Target, holo-[acyl-carrier-protein] synthase: MILGIGSDLVSLERIERMAQQYGQRFYDRILTNDEQHFLQKLDPKSQTPYIAKRFAGKEAVSKALGTGFSEGLSFKDIEILNYKNGRPKVCLHGTAIDILNRLSDGAKKTDIAITLTDEPPYAQAMVIISTVS

Starting binder: DDEEEAEKALEEIVRRYAGSDDPAKRALAASAYSIMTFLTLLELAKNAGDEEEYSYSKEYIAKGIRFVREKSDPEVADKAQRRLDALLRQ

Structure prediction before any mutation:
């Protein structure tokens, strides 16, 4: 059963300006420590798309949860990593887990499917949260 | 200044409660992070003339401030509100 759907579209140029103007403060607000460690290892040309995809992904997850970034949800509670094969993976922490548990209301297992793409000048994310039988 | 006061107060909530076993305290920490995040995004949206992000960020800051005021500390909420008001005035 589908519990929620979310999508978001973000300008790469806007993300680049945020990073230029706020630097580390921007990264600290949007990215977890693990996401920042990965960012630091990327070639510079790959950094803006990486950040934009995480920004769009976390926005999409917040919409799929049905709350947006309200009721105690933050960007730090949503972590977007990769499986070994490169597919994006959503990891929820803290309050995000509490929200998901309320949304699933007695379901034993949930799945969060995410796809990320960057096609200049945009990055896009799409998220589906569902029950697993 | 207003930015420093708000950030310091919000960071203290995060530091105190982010790892808490109490879901209510975790939600306070997350709301403090959200306020700080959207205050940054609001300033950027204003400077870029991005009216959609401006309205979006403003809404979430207001919701976060209301949550902090109701669930924790009116003084922290007041500091965050002063920072928001300063950004809206510019």
């Amino acid at each position: 059963m589908i519990l929620g759907i979310g999508s978001d579209l973000v300008s790469l140029e806007r993300i680049e300006r945020m990073a230029q103007q706020y630097g580390q403060r921007f990264y600290d607000r949007i990215l977890t420590n693990d996401e920042q460690h990965f960012l630091q290892k990327l070639d510079p040309k790959s950094q803006t798309p990486y950040i934009a995809k995480r920004f769009a992904g976390k926005e999409a997850v917040s919409k799929a949860l049905g709350t947006g970034f309200s009721e105690g949800l933050s960007f730090k509670d949503i972590e977007i990593l990769n499986y070994k094969n490169g597919r994006p993976k959503v990891c929820l922490h803290g309050t995000a887990i509490d929200i998901l548990n309320r949304l699933s209301d007695g379901a034993k297992k949930t799945d969060i499917a995410i796809t990320l793409t960057d096609e200049p000048p945009y990055a896009q994310a799409m998220v589906i949260i569902s029950t697993v039988s | 200044d207003d930015e420093e006061e708000a950030e310091k107060a919000l960071e203290e909530i995060v530091r105190r409660y982010a790892g808490s076993d109490d879901p209510a305290k975790r939600a306070l920490a997350a709301s403090a992070y959200s306020i700080m995040t959207f205050l940054t995004l609001l300033e950027l949206a204003k400077n870029a003339g991005d009216e959609e992000e401006y309205s979006y960020s403003k809404e979430y800051i207001a919701k976060g401030i209301r949550f902090v005021r109701e669930k924790s500390d009116p003084e922290v909420a007041d500091k965050a509100q002063r920072r928001l008001d300063a950004l809206l005035r510019q």

All complexes here are modeled, and all binding outcomes are predicted from them rather than measured.

## Step 1: E11Q, R26L, D50E

In the starting binder, the first reference, R26 touches target G94 and forms a salt bridge with D98. Binder D50 pairs with target R14, while E11 has no steady partner. The substitutions are disfavored by the calculation and dropped. The variant cannot be placed reliably; losing the charge at position 26 may contribute.

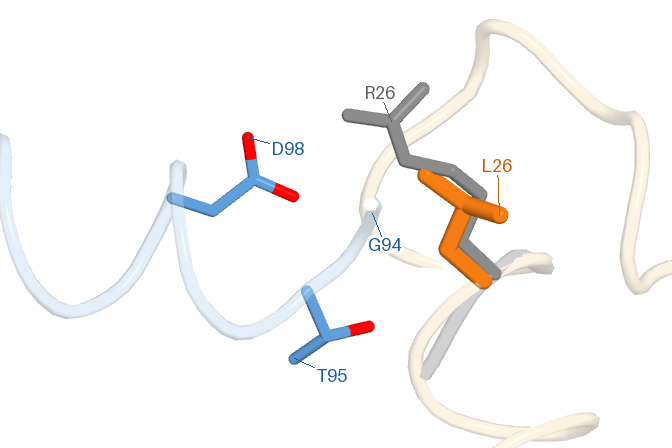
R26L overlaid on the reference pose, with the old side chain gray, the new one orange, and target G94, T95 and D98 blue. Here and below, any dashes link polar atoms that lie close in one sampled model; the text counts only contacts that most of the models share.

## Step 2: E3V

Binder E3, on helix 1, forms a salt bridge with target R25. Valine is predicted to be neutral, and the reference stands. V3 makes no lasting contact, suggesting that the bridge is dispensable.

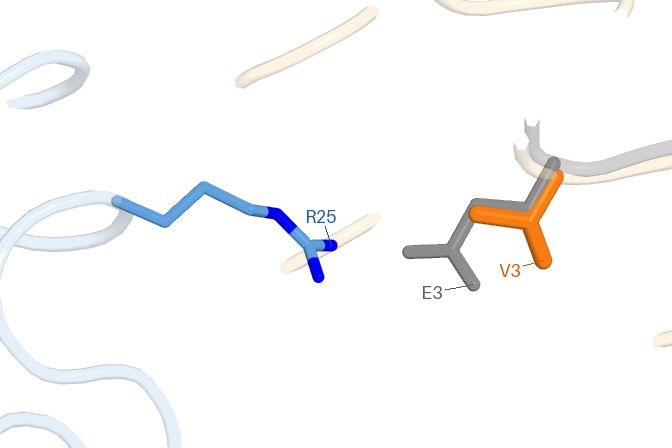
E3V beside target R25.

## Step 3: E7D, A30L, L44V

Binder E7 pairs with target R25 and R29, A30 rests on target G72 and L73, and L44 meets target M18, Q21 and Y22. The predicted effect is strongly negative. No dependable pose emerges. Leucine may crowd the target loop, or valine may reach too little surface.

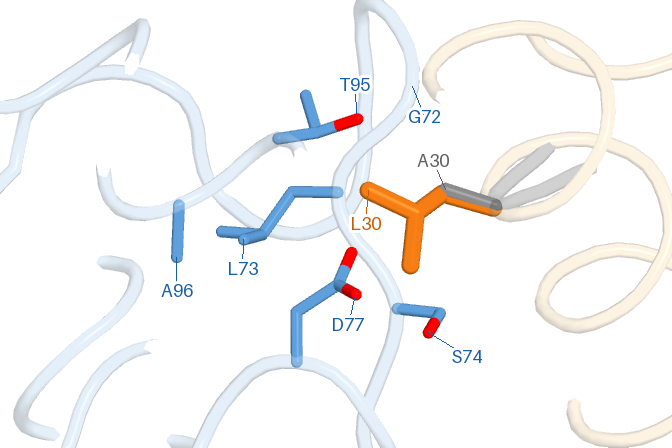
A30L overlaid on the reference pose near target G72, L73, S74 and D77.

## Step 4: L44Y

Binder L44, on helix 2, lies against target M18, Q21 and Y22. Tyrosine is far superior by the score, and this variant becomes the reference. Y44 contacts target R14, R17, M18 and Y22, although binder E43 loses its hydrogen bond to Y22. The broad ring probably covers this patch better, including the arginine side chains.

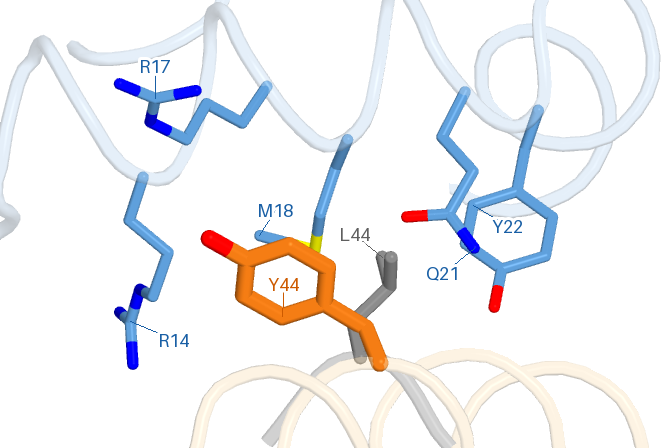
L44Y among target R14, R17, M18, Q21 and Y22.

## Step 5: A30G

Binder A30, on helix 2, sits against target loop residues G72 and L73. Glycine is predicted to be beneficial and is carried forward. G30 only grazes the target, while binder A27 regains a backbone hydrogen bond to target T95. Removing the methyl group may let the helix settle more closely.

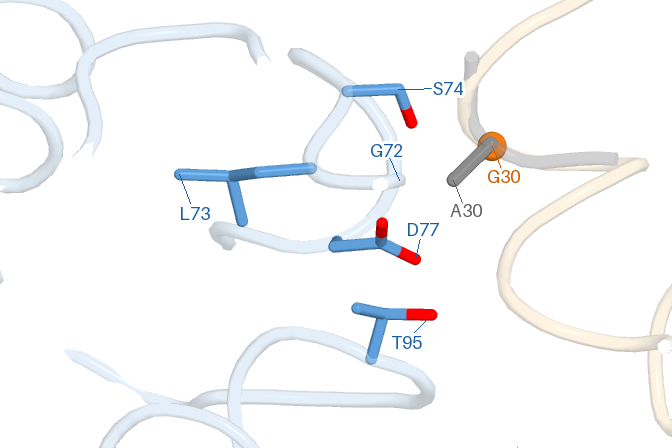
A30G beside target G72, L73, S74, D77 and T95.

## Step 6: T37D

Binder T37, midway along helix 2, touches target R29 and F75 and hydrogen-bonds to the R29 backbone. Aspartate is strongly disfavored by the calculation. D37 keeps both neighbors but loses the bond, and binder R26, A27 and M36 also lose contacts. Burying a charge near an aromatic ring and a backbone carbonyl is the likely cost.

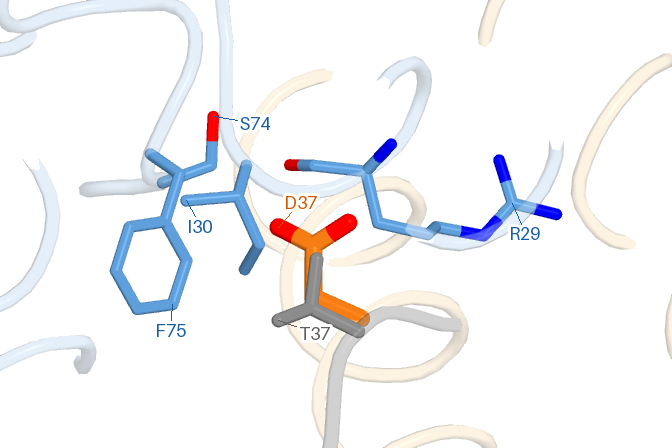
T37D near target R29, I30, S74 and F75.

## Step 7: R26Q, T37I, E53A

Binder R26 and E53 form salt bridges with target D98 and R14, respectively, and T37 meets target R29 and F75. The variant is far inferior by the score. Its placement is uncertain, so the removal of charges cannot be separated from the added bulk at position 37.

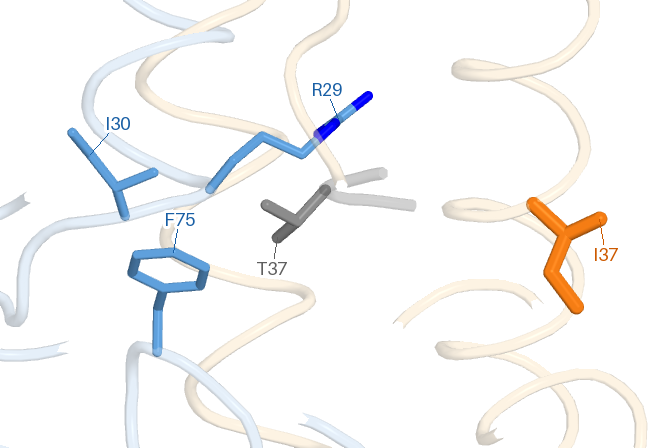
T37I overlaid on the reference pose near target R29, I30 and F75.

## Step 8: E43D

Binder E43, on helix 2, leans on target Y22. The predicted effect is negligible, so glutamate stays. D43 hydrogen-bonds to Y22, apparently an even trade for the earlier packing.

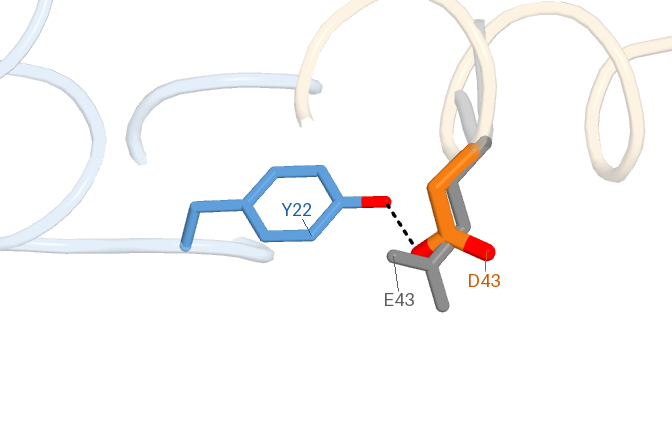
E43D beside target Y22.

## Step 9: S31G

Binder S31, on helix 2, hydrogen-bonds to the backbone of target G72. Glycine is about level by the score and is not kept. G31 only brushes G72; binder F67 now reaches it, and binder M36 loses its backbone bond to target R29. These shifts may cancel out.

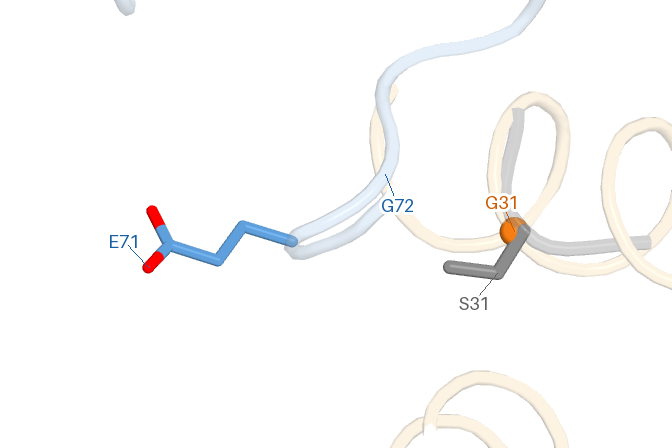
S31G beside target E71 and G72.

## Step 10: E7D, Y33S, T37A

Binder E7 pairs with target R29, Y33 lies on target K76, and T37 contacts target R29 and F75. The combination is favored by the calculation and becomes the reference. D7 keeps the salt bridge, S33 scarcely reaches the target, and A37 retains the packing without the hydrogen bond. Binder L41 gains contact with target F75. Smaller side chains may seat helix 2 better, but no single substitution can be credited.

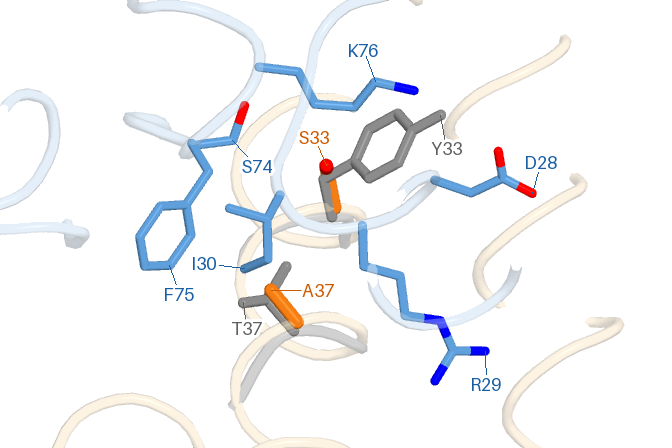
T37A and Y33S near target R29, S74, F75 and K76.

## Step 11: E43D

Binder E43 now pairs with target R25 as well as touching Y22. Aspartate is again predicted to be neutral and is not retained. D43 gives up the salt bridge but adds a hydrogen bond to Y22, which may compensate.

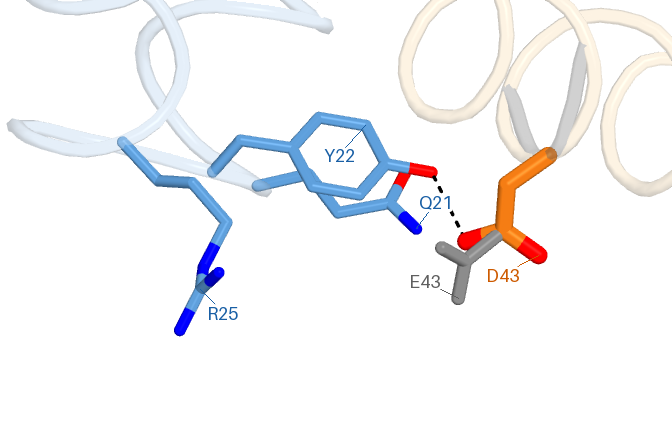
E43D near target Q21, Y22 and R25.

## Step 12: S31A, A37T, Y56K

Binder S31 bonds to target G72, A37 touches target R29 and F75, and Y56, on helix 3, bonds to target E59. The calculation shows no clear preference, leaving the reference unchanged. A31 loses its bond, T37 restores the one to R29, and K56 pairs with E59. Any gains may be offset by lost packing at binder L41 and Y44, or by binder E53 nearing the like-charged E59.

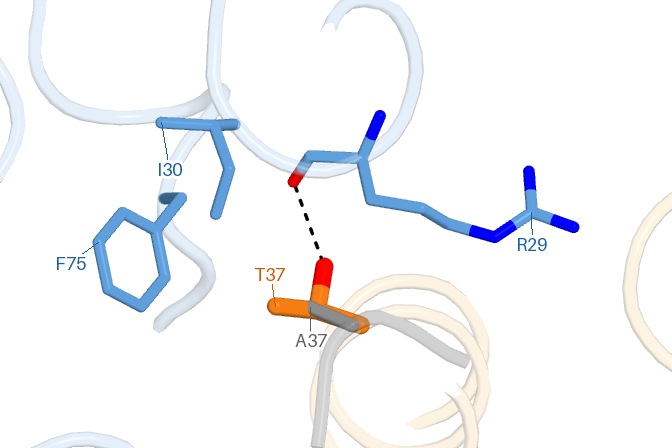
A37T near target R29, I30 and F75.

## Step 13: P23K, M36E, Y60F

Binder P23 grazes target D98, M36 contacts target R29 through packing and a backbone bond, and Y60 covers target G68, F69 and S70. The set is predicted to be highly deleterious. With no trustworthy pose the cause is unclear, though glutamate may be a poor replacement for methionine's nonpolar surface.

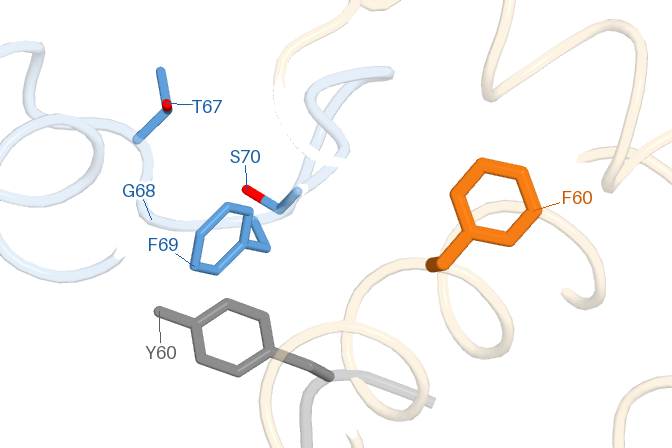
Y60F overlaid on the reference pose near target T67, G68, F69 and S70.

## Step 14: D7E, P23H, M36D

Binder D7 and M36 both engage target R29, and P23 skims target D98. The predicted effect is sharply negative, and the new contacts cannot be assigned. Since earlier references tolerate E7, suspicion falls on positions 23 and 36, which also change together in step 13.

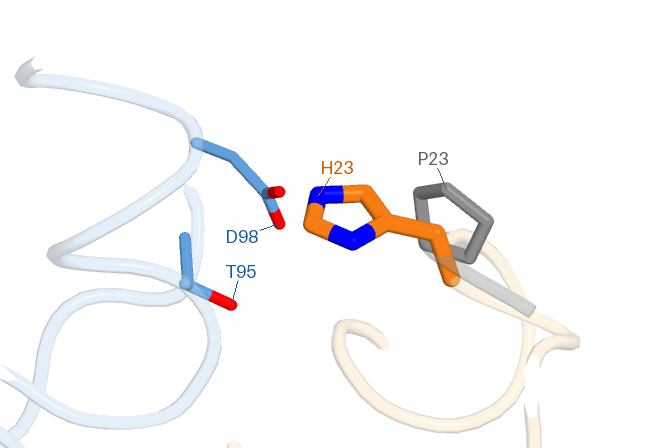
P23H overlaid on the reference pose near target T95 and D98.

## Step 15: S31A, A37T, Y44F

Binder S31 bonds to target G72, and A37 meets target R29 and F75. Binder Y44 spans target R14, R17, M18 and Y22, with hydrogen bonds to R17 and Y22. The variant is comparable by the score and is not adopted. A31 loses its bond and T37 gains one. F44 still touches R17, M18 and Y22 without those bonds, suggesting that the ring matters more than the hydroxyl.

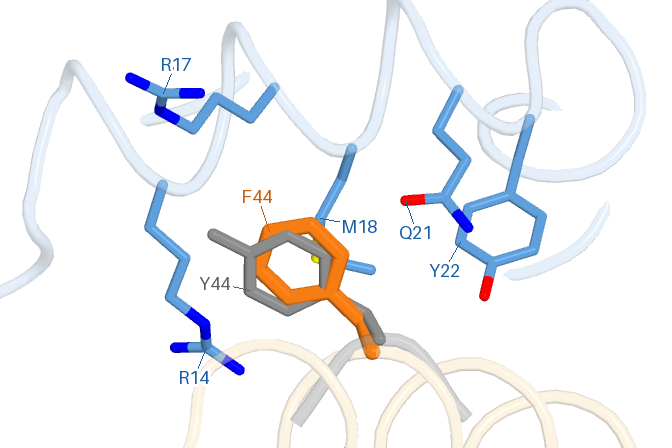
Y44F among target R14, R17, M18, Q21 and Y22.

## Step 16: S55R

Binder S55, on helix 3, has no persistent target contact. Arginine is predicted to be neutral, so serine stays. R55 finds no partner either, probably lying outside the interface; new contacts from binder E3 and D7 to target R25 bring no evident benefit.

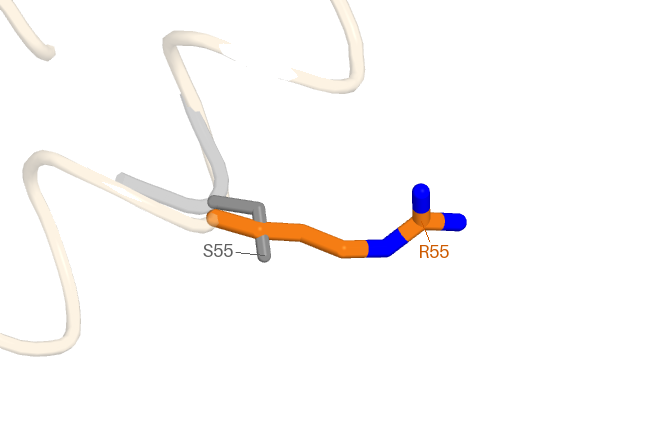
S55R, with no target residue close enough to draw.

## Step 17: R26M, S34A, A37K

Binder R26 pairs with target D98, S34 bonds to the target F69 backbone, and A37 rests on target R29 and F75. The calculation heavily disfavors the set and yields no reliable arrangement. Lysine may be too large or too charged for position 37, but the other substitutions also remove interacting polar groups.

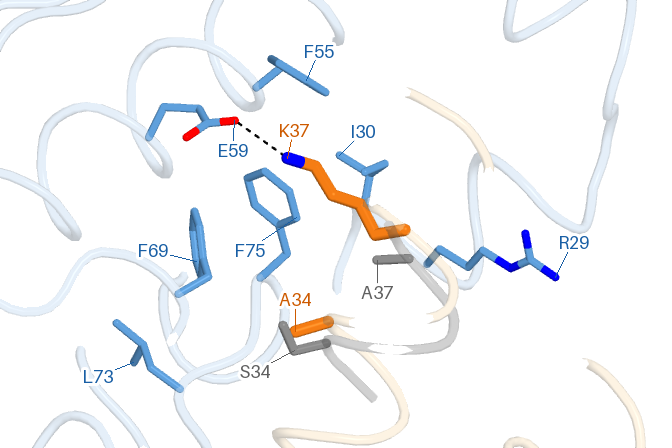
A37K and S34A near target R29, F69, L73 and F75.

## Step 18: L41P

Binder L41, within helix 2, nestles against target M18, F55 and F75. Proline is far inferior by the score. P41 no longer reaches F75, and binder A27, M36 and T40 lose hydrogen bonds, although T40 gains packing. Proline probably distorts the helix as well as filling the hydrophobic site less fully.

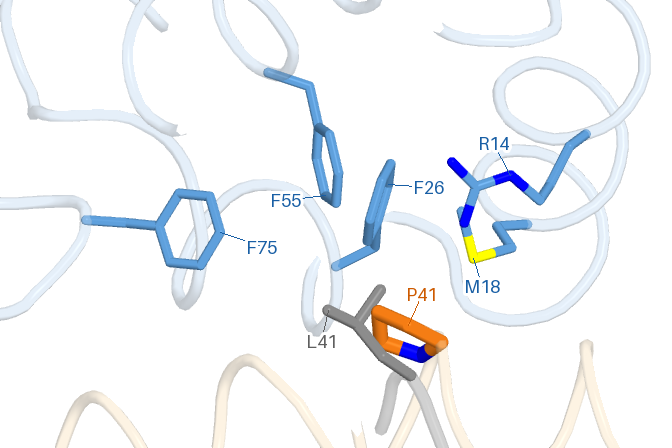
L41P among target M18, F26, F55 and F75.

## The resulting design

The best design is the reference from step 10, carrying E7D, A30G, Y33S, T37A and L44Y. It is far superior to the start by the score, and its interface is modeled with confidence.

Final binder: DDEEEADKALEEIVRRYAGSDDPAKRALAGSASSIMAFLTLLEYAKNAGDEEEYSYSKEYIAKGIRFVREKSDPEVADKAQRRLDALLRQ

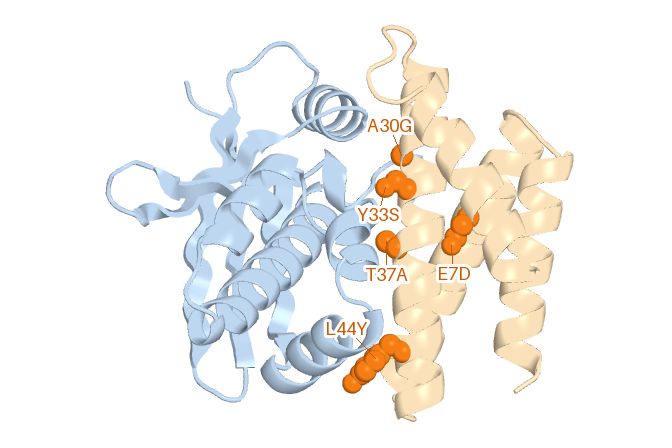
The final complex, with the target pale blue, the binder pale orange, and side chains that differ from the start as orange spheres.

## What the predictions favor

Binder helix 2 carries most of the interface. The clearest preferences are an aromatic ring at position 44, against target R17, M18 and Y22, and glycine at 30, beside the target loop around G72. Position 37 suits a small, uncharged residue, alanine or threonine. Hydrophobic binder F38 and L41 cover the target's phenylalanines, though F38 is never varied.

Around this core, the favored design keeps binder M36 against target R29, and binder S34 and Y60 against the target loop at F69. Binder D7, R26 and E53 complement the charges of target R29, D98 and R14, respectively. None of these is tested alone. Binder positions 3, 31, 43 and 55 tolerate the substitutions tried.

The predictions argue against aspartate at 37 and proline at 41. Less certainly, because the evidence comes from combined substitutions, they disfavor bulk at 30 or 37, replacing R26, and changing P23 while placing an acid at 36.